How can a small protein grip a site built largely from leucine, alanine, valine and aromatic side chains, with a few polar and charged groups among them? That is the problem posed by this mostly helical surface of a PAP2 family phosphatase from Stenotrophomonas. Nothing here comes from measurement: every structure and outcome is computed.

Target sequence: MDPFLWGALSLLGDSRLLLPAAATLMLLGYLDGTSPYRRWSWGLGAVGAAVLTSKLAFLGLGIGLTTPQFTGFSGHAAFSAAVWPVLLASATPRRPRVGAVSGLILAALVAASRPPLHTHSWTEVITGWLLGALAAAWALRGAVPADFHRPYWATAALAVGGTCLVILWNVRPHTLLLLVTGHPPH

Starting binder, 67 residues long: SMLEMMLEQLIQYLTDKIDELTDEIAELEANADSPENRARLADAKMKREVARFLKRLTEIALAQAQA

A model of the two together, with the target as the first chain:
């Protein structure tokens, strides 16, 4: 119906935005002497490894499902569900649960944008979202960002991520994956 | 401009952190050489480099917001 809306939602799940934004916030927590993001850094790393491994299995070994169609976890769905809940919880320190739920909803909208854009099956986006949501839930369990009372840092981290998205506009995660698996350019 | 103000606040935080770490490094370098002080010195130097890196990224983001 509205391809502009689907495209805009899909941009909010781009790893060139989300991963630098998450890294910025994690490094700020490190500098500030708090570690509310330690589980998040491991959880996001595990999500990234799972997404990469599932795509390498398909591209390199041809391992995948045809019914239901599954050629690897959706990175947009997985990274959105892993990153947005923690970012928005950090941005709303008075009500971090509201932020986290809002982030899960936003990630669900990003995931839902992928099948209409013909980039992923529904199986790939649902499983990706669940994977990321588990990482975010683990990250927030017992390390509450409410004591991190600088909500501007989450917004600034998103701006840094947006800058990285602009800088890396011509570099796609799929292109990087193909370079790793079988193409000999630099 | 609210985005610019937030980015400028982050740059200021990182600048202050770099200055704080620089003072800490100078104090540790003046202290007696010990395994504890060497570990603290390495940690402070690592944190200062991280803060410098984030400050550079934030300055680039601010420049793009102003363009």
């Amino acid at each position: 119906m509205d391809p502009f809306l689907w495209g805009a939602l899909s941009l909010l799940g781009d790893s060139r935005l989300l991963l630098p934004a998450a890294a910025t916030l994690m490094l700020l927590g490190y500098l500030d002497g708090t570690s509310p993001y330690r589980r998040w850094s491991w959880g996001l790393g595990a999500v990234g490894a799972a997404v990469l491994t599932s795509k390498l299995a398909f591209l390199g070994l041809g391992i995948g499902l045809t019914t239901p169609q599954f050629t690897g976890f959706s990175g947009h769905a997985a990274f959105s569900a892993a990153v947005w809940p923690v970012l928005l919880a950090s941005a709303t320190p008075r009500r971090p649960r509201v932020g986290a739920v809002s982030g899960l909803i936003l990630a669900a909208l990003v995931a839902a944008s992928r099948p209409p854009l013909h980039t992923h099956s529904w199986t790939e986006v649902i499983t990706g979202w669940l994977l990321g949501a588990l990482a975010a839930a683990w990250a927030l369990r017992g390390a509450v960002p409410a004591d991190f009372h600088r909500p501007y840092w989450a917004t600034a981290a998103l701006a840094v991520g947006g800058t990285c998205l602009v800088i890396l506009w011509n570099v796609r995660p799929h292109t990087l994956l193909l370079l790793v698996t079988g193409h000999p350019p630099h | 401009s609210m985005l610019e103000m937030m980015l400028e606040q982050l740059i200021q935080y990182l600048t202050d952190k770099i200055d704080e770490l620089t003072d800490e490094i100078a104090e540790l370098e003046a202290n007696a050489d010990s395994p504890e002080n060497r570990a603290r010195l390495a940690d402070a130097k690592m944190k200062r480099e991280v803060a410098r890196f984030l400050k550079r990224l934030t300055e680039i983001a601010l420049a793009q917001a102003q363009a």

The binder lays two helices against the site. Each design makes one or more replacements in the reference, meaning the best binder so far, and only an improvement is carried forward.

## Design 1: Q9H

Problem: Binder Gln9, on the first helix, rests against target Tyr152. True or false: with Q9H, the binder is no longer predicted to bind as well as the reference.

Solution: True, it is predicted to bind less well. His9 still touches Tyr152, while target Tyr30 trades its contact with binder Val50 for a hydrogen bond to binder Asp43. These shifts do not clearly explain the loss.

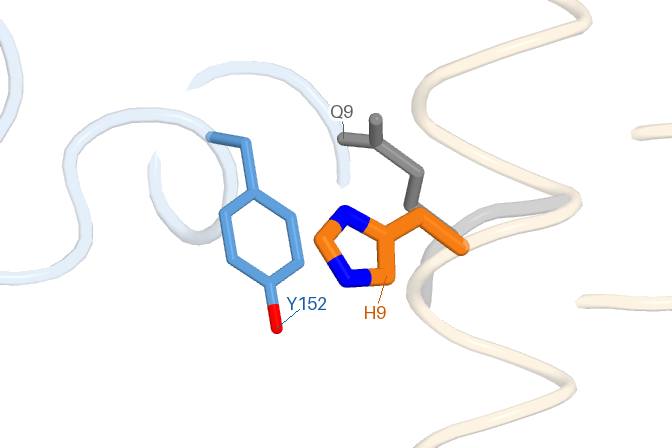
Q9H beside target Tyr152, with the old side chain gray, the new one orange and the target residue blue. These views use one predicted model apiece and draw its polar contacts as dashes; the text follows the consensus of the predictions, so the two can differ.

## Design 2: L7F, M46I, K47E

Problem: Binder Leu7 meets target Ala156 and Ala159. On the binder's second helix, Met46 grazes target Tyr30, and Lys47 lies against target Tyr30 and Leu31. Do L7F, M46I and K47E reduce predicted affinity?

Solution: Yes, and no reliable pose emerges. A ring may crowd the alanines, or the charge reversal may be unfavorable, but the effects cannot be separated.

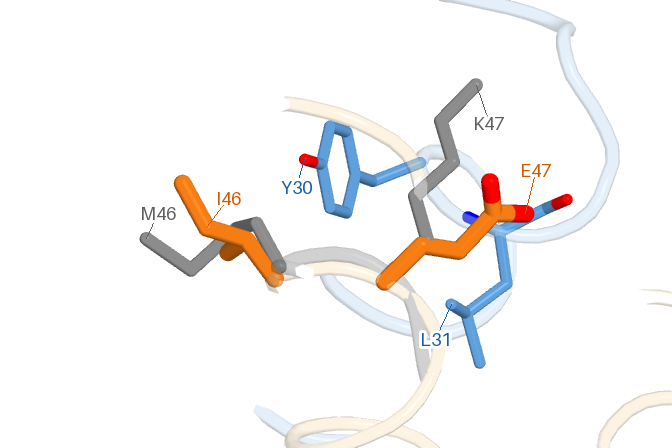
K47E and M46I near target Tyr30 and Leu31, overlaid on the reference pose.

## Design 3: L7W, V50M

Problem: Binder Leu7 faces those same alanines, and Val50 nestles among target Leu27, Tyr30 and Leu31. Should you prioritize L7W with V50M when choosing binders to make?

Solution: No, predicted binding falls sharply, and the binder's placement is uncertain. Both side chains grow, perhaps holding the helices off the target.

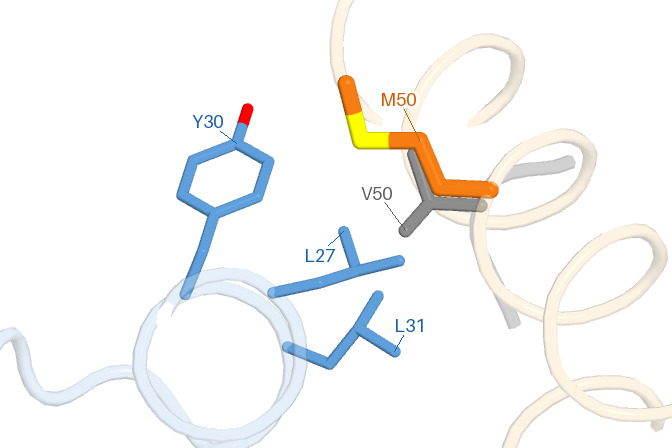
V50M with target Leu27, Tyr30 and Leu31.

## Design 4: K47V, V50D

Problem: Binder Lys47 and Val50 both touch target Tyr30 and Leu31. Claim: the K47V, V50D variant and the reference are predicted to bind about equally. True or false?

Solution: False; modelled binding is far worse, with no dependable pose. Burying a carboxylate beside leucines is probably costly, though K47V may contribute.

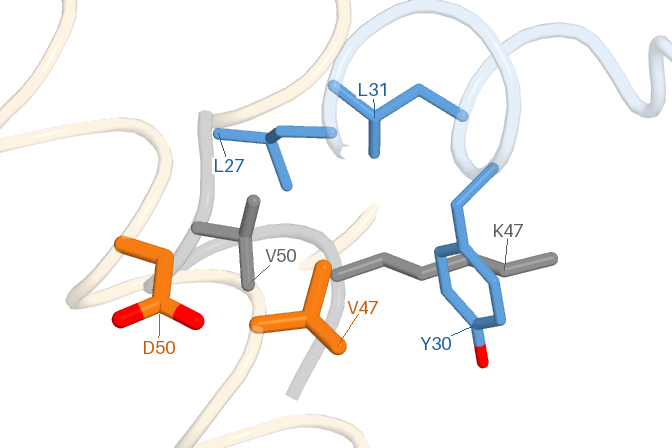
V50D and K47V with target Leu27, Tyr30 and Leu31.

## Design 5: L7M, L10F, K47R

Problem: Binder Leu10 touches target Leu28 and Ala156, Leu7 the target's alanine pair, and Lys47 its Tyr30 and Leu31. True or false: with L7M, L10F and K47R, predicted binding falls short of the reference.

Solution: True, by a wide margin, and the new contacts cannot be trusted. Crowding by larger or longer side chains is plausible, with no single culprit established.

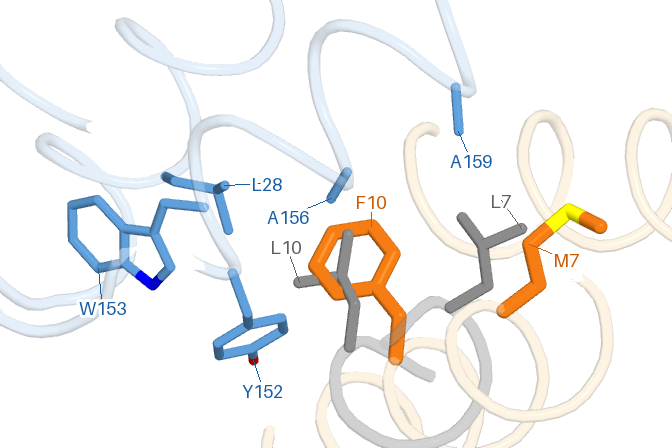
L10F and L7M near target Leu28, Ala156 and Ala159.

## Design 6: Y13L

Problem: Binder Tyr13 hydrogen-bonds to target Asp32 and leans on target Arg150 and Trp153. Does Y13L reduce computed affinity?

Solution: Yes, greatly, leaving no convincing pose. Leucine offers neither the hydroxyl for Asp32 nor a flat ring for Arg150 and Trp153, and either loss could matter.

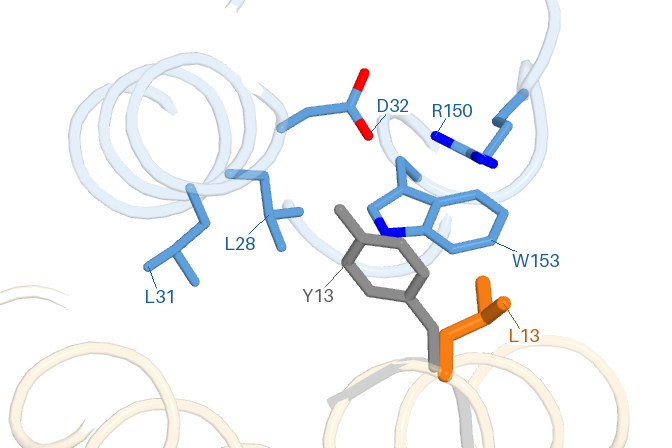
Y13L near target Asp32, Arg150 and Trp153, overlaid on the reference pose.

## Design 7: M6F, R52K

Problem: Binder Met6 touches target Tyr152 and Thr155, while binder Arg52 has no consistent partner. Should you prioritize M6F with R52K?

Solution: There is no particular reason to, as predicted binding is about the same. Phe6 keeps both contacts, apparently standing in for methionine, though binder Val50 loses target Tyr30.

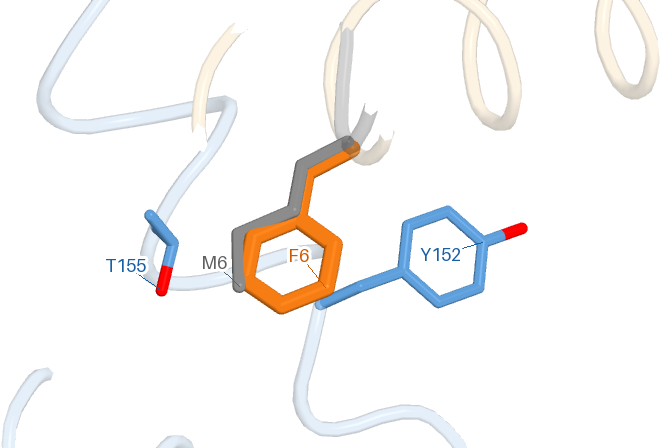
M6F with target Tyr152 and Thr155.

## Design 8: D33G, Q64Y

Problem: Binder Asp33 sits in a loop without lasting target contact, and Gln64 touches and hydrogen-bonds to target Thr163. Claim: the D33G, Q64Y variant and the reference have about equal predicted affinity. True or false?

Solution: False; the variant is predicted to bind better and becomes the reference. Tyr64 gives up the hydrogen bond but spans target Thr163, Val166 and Ile167. Broader nonpolar contact is a likely reason, although D33G may help.

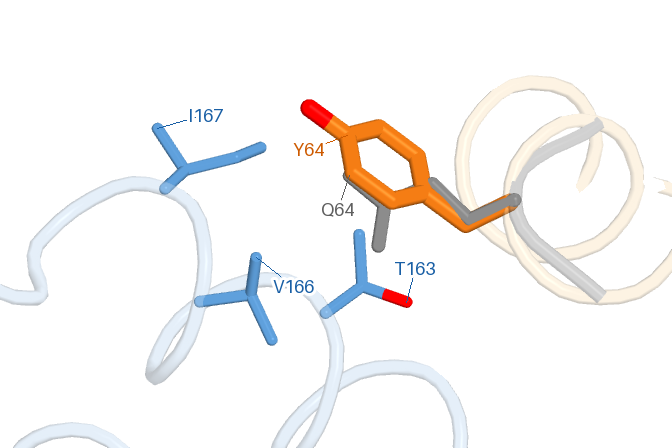
Q64Y with target Thr163, Val166 and Ile167.

## Design 9: L10N

Problem: Binder Leu10 now touches target Leu28, Tyr152 and Ala156. True or false: with L10N, the binder is no longer expected to bind as well as the reference.

Solution: False; predicted binding improves, and L10N joins the reference. Asn10 keeps Tyr152 and Ala156 but releases Leu28. Binder Tyr13, Leu14 and Ala61 gain target Tyr152, Leu28 and Ala159, respectively, suggesting that a smaller side chain lets the helices settle closer.

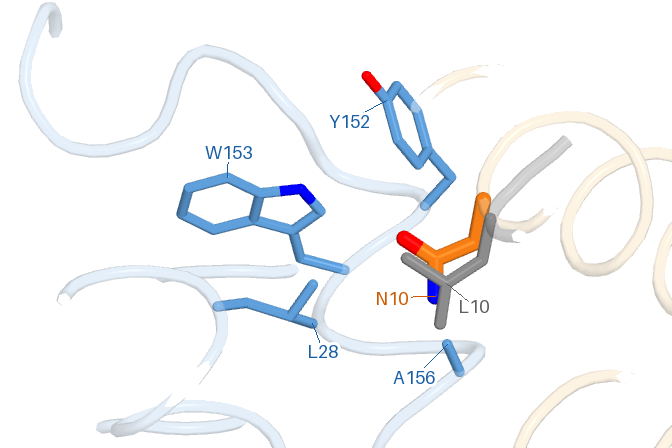
L10N with target Leu28, Tyr152, Trp153 and Ala156.

## Design 10: A51V, L54I

Problem: Binder Ala51 meets target Leu31, and Leu54 sits among target Thr24, Leu27 and Leu28. Do A51V and L54I reduce predicted affinity?

Solution: Yes, severely. The binder adopts another pose, with Val51 on target Val166 and Ile54 on target Gly162. Both new side chains branch next to the backbone, which may spoil the original fit despite their nonpolar chemistry.

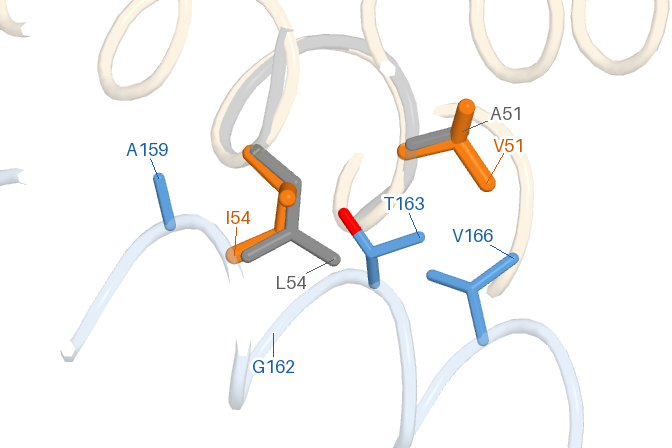
L54I and A51V near target Gly162 and Val166, with the old binder overlaid on the new pose.

## Design 11: M6F

Problem: In the current reference, binder Met6 touches target Pro151, Tyr152 and Thr155. Should you prioritize M6F alone?

Solution: No, predicted binding falls. Phe6 misses Pro151, and binder Leu14 loses target Leu28. The rigid ring may suit this reference less than the starting binder, which tolerates it alongside R52K.

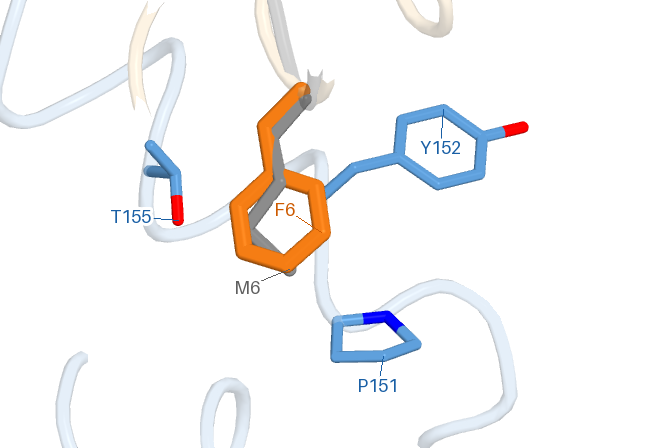
M6F with target Pro151, Tyr152 and Thr155.

## Design 12: D43Q, V50R

Problem: Binder Asp43 brushes target Tyr30, and Val50 contacts target Leu27, Tyr30 and Leu31. Claim: D43Q with V50R leaves modelled binding about equal to the reference. True or false?

Solution: False; it is predicted to be far worse, with no settled pose. Arginine is probably too long and polar here, consistent with the other Val50 variants, though none isolates that position.

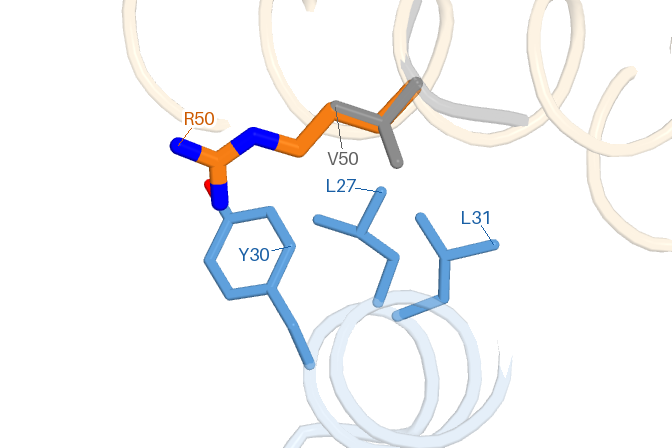
V50R near target Leu27, Tyr30 and Leu31, overlaid on the reference pose.

## Design 13: F53L, R56E, Y64M

Problem: Binder Phe53 and Arg56 lack steady target partners, while Tyr64 now touches target Thr163 and Ile167. True or false: with F53L, R56E and Y64M, predicted binding no longer matches the reference.

Solution: False; it is about as good, so the reference stands. Met64 touches target Thr163 and Val166, and may supply comparable nonpolar contact.

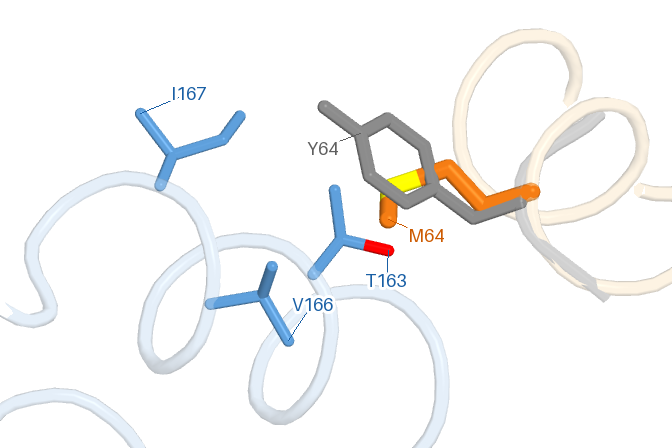
Y64M with target Thr163, Val166 and Ile167.

## Design 14: R38Q

Problem: Binder Arg38, on the second helix, makes no regular contact with the target. Does R38Q reduce predicted affinity?

Solution: No, it leaves it essentially as is. Gln38 also stays clear, which probably explains why losing the charge matters little.

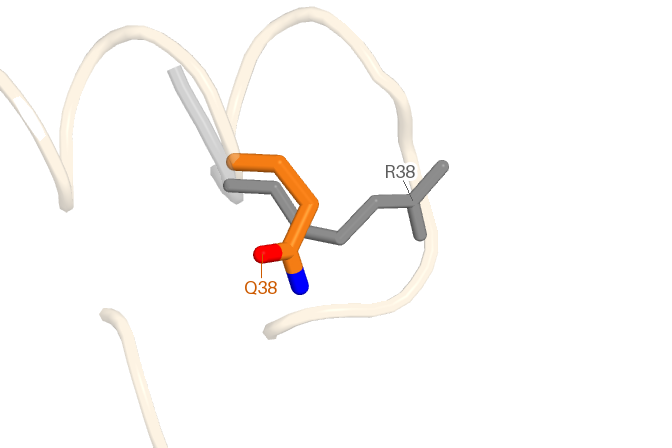
R38Q, with no target residue near enough to draw.

## Design 15: R56E

Problem: Binder Arg56 likewise has no steady target partner. Should you prioritize R56E alone?

Solution: Nothing argues for it, since computed binding hardly moves. Glu56 finds no partner either, so the reversed charge presumably faces solvent.

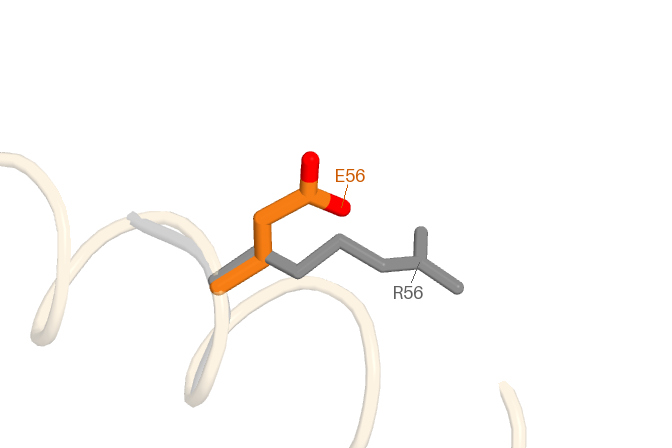
R56E, with no target residue near enough to draw.

## Design 16: L3R, D43E, L54Q

Problem: Binder Leu3 skims target Thr155 and Ala159, Asp43 grazes target Tyr30, and Leu54 fits against target Thr24, Leu27 and Leu28. Claim: the L3R, D43E, L54Q variant is predicted to bind about as well as the reference. True or false?

Solution: False; predicted binding is far weaker and the pose unresolved. A polar amide against two leucines is the likeliest cause, although the other replacements may contribute.

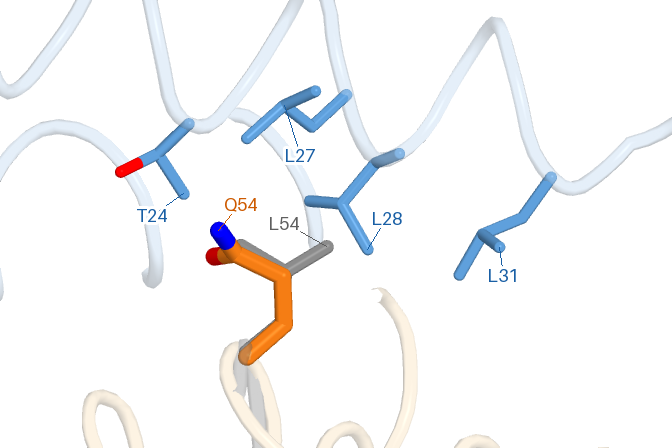
L54Q near target Thr24, Leu27 and Leu28, overlaid on the reference pose.

## Design 17: M6H, R38Q, Y64M

Problem: Binder Met6 touches target Pro151, Tyr152 and Thr155, Tyr64 touches target Thr163 and Ile167, and binder Arg38 stays clear. True or false: with M6H, R38Q and Y64M, predicted binding drops below the reference.

Solution: False; it rises, and all three replacements are kept. His6 contacts Tyr152 and Thr155 and hydrogen-bonds to the latter, Met64 covers target Thr163 and Val166, and Gln38 has no partner. Since R38Q and Y64M appear in neutral designs, the hydrogen bond is a plausible cause, but M6H is not tested alone.

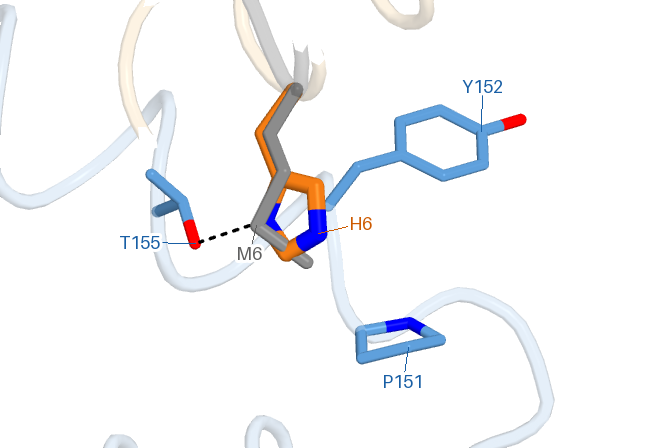
M6H with target Pro151, Tyr152 and Thr155.

## Design 18: N10D, I60H, M64K

Problem: Binder Asn10 meets target Tyr152 and Ala156, Ile60 brushes target Thr163, and Met64 covers target Thr163 and Val166. Do N10D, I60H and M64K reduce predicted affinity?

Solution: Yes. Asp10 and His60 keep the old contacts and binder Leu7 gains target Thr155, but Lys64 has no steady hold. That lost packing, or the new charge at position 10, may be responsible.

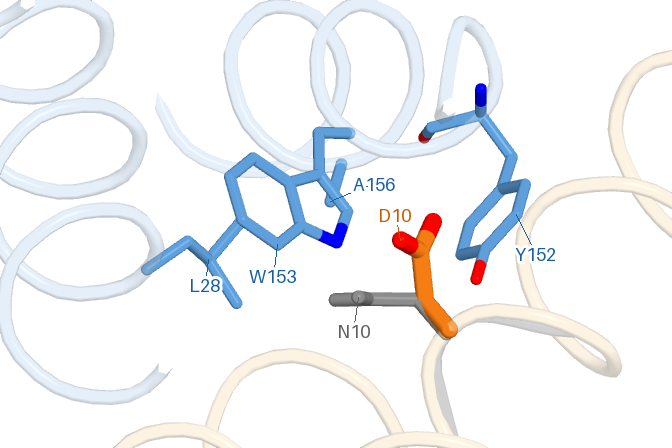
N10D with target Leu28, Tyr152, Trp153 and Ala156.

## What this target wants

Design 17 is the best overall and is predicted to bind far better than the start, from which it differs by M6H, L10N, D33G, R38Q and Q64M.

Final binder: SMLEMHLEQNIQYLTDKIDELTDEIAELEANAGSPENQARLADAKMKREVARFLKRLTEIALAMAQA

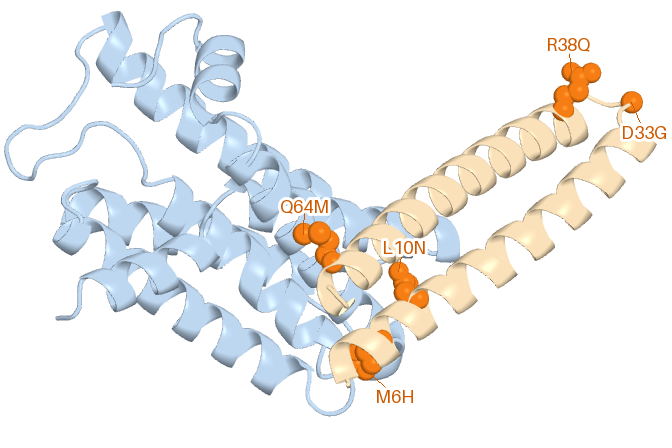
The final complex, with the target pale blue, the binder pale orange and side chains that differ from the start as orange spheres.

On the binder's first helix, the predictions favor Tyr13, with its hydroxyl on target Asp32 and its ring against target Arg150 and Trp153. They also favor compact, neutral Asn10, leucine at 7, glutamine over histidine at 9 and, more tentatively, His6 as a hydrogen-bond partner for target Thr155.

On the second helix, they favor keeping Lys47 and the nonpolar Val50, Ala51 and Leu54 against the target's leucine-rich helix, with Leu57 and Ala61 on target Val160. Binder position 64 appears to suit methionine or tyrosine reaching past target Thr163, while positions 38 and 56 tolerate change.

The predictions argue against removing Tyr13, adding bulk at binder positions 7, 10 or 50, and placing charge at 10, 50 or 64. Polarity at 54, or branching near the backbone at 51 and 54, also looks unfavorable. Except for Tyr13, these warnings rest on combined replacements, so each is an inference.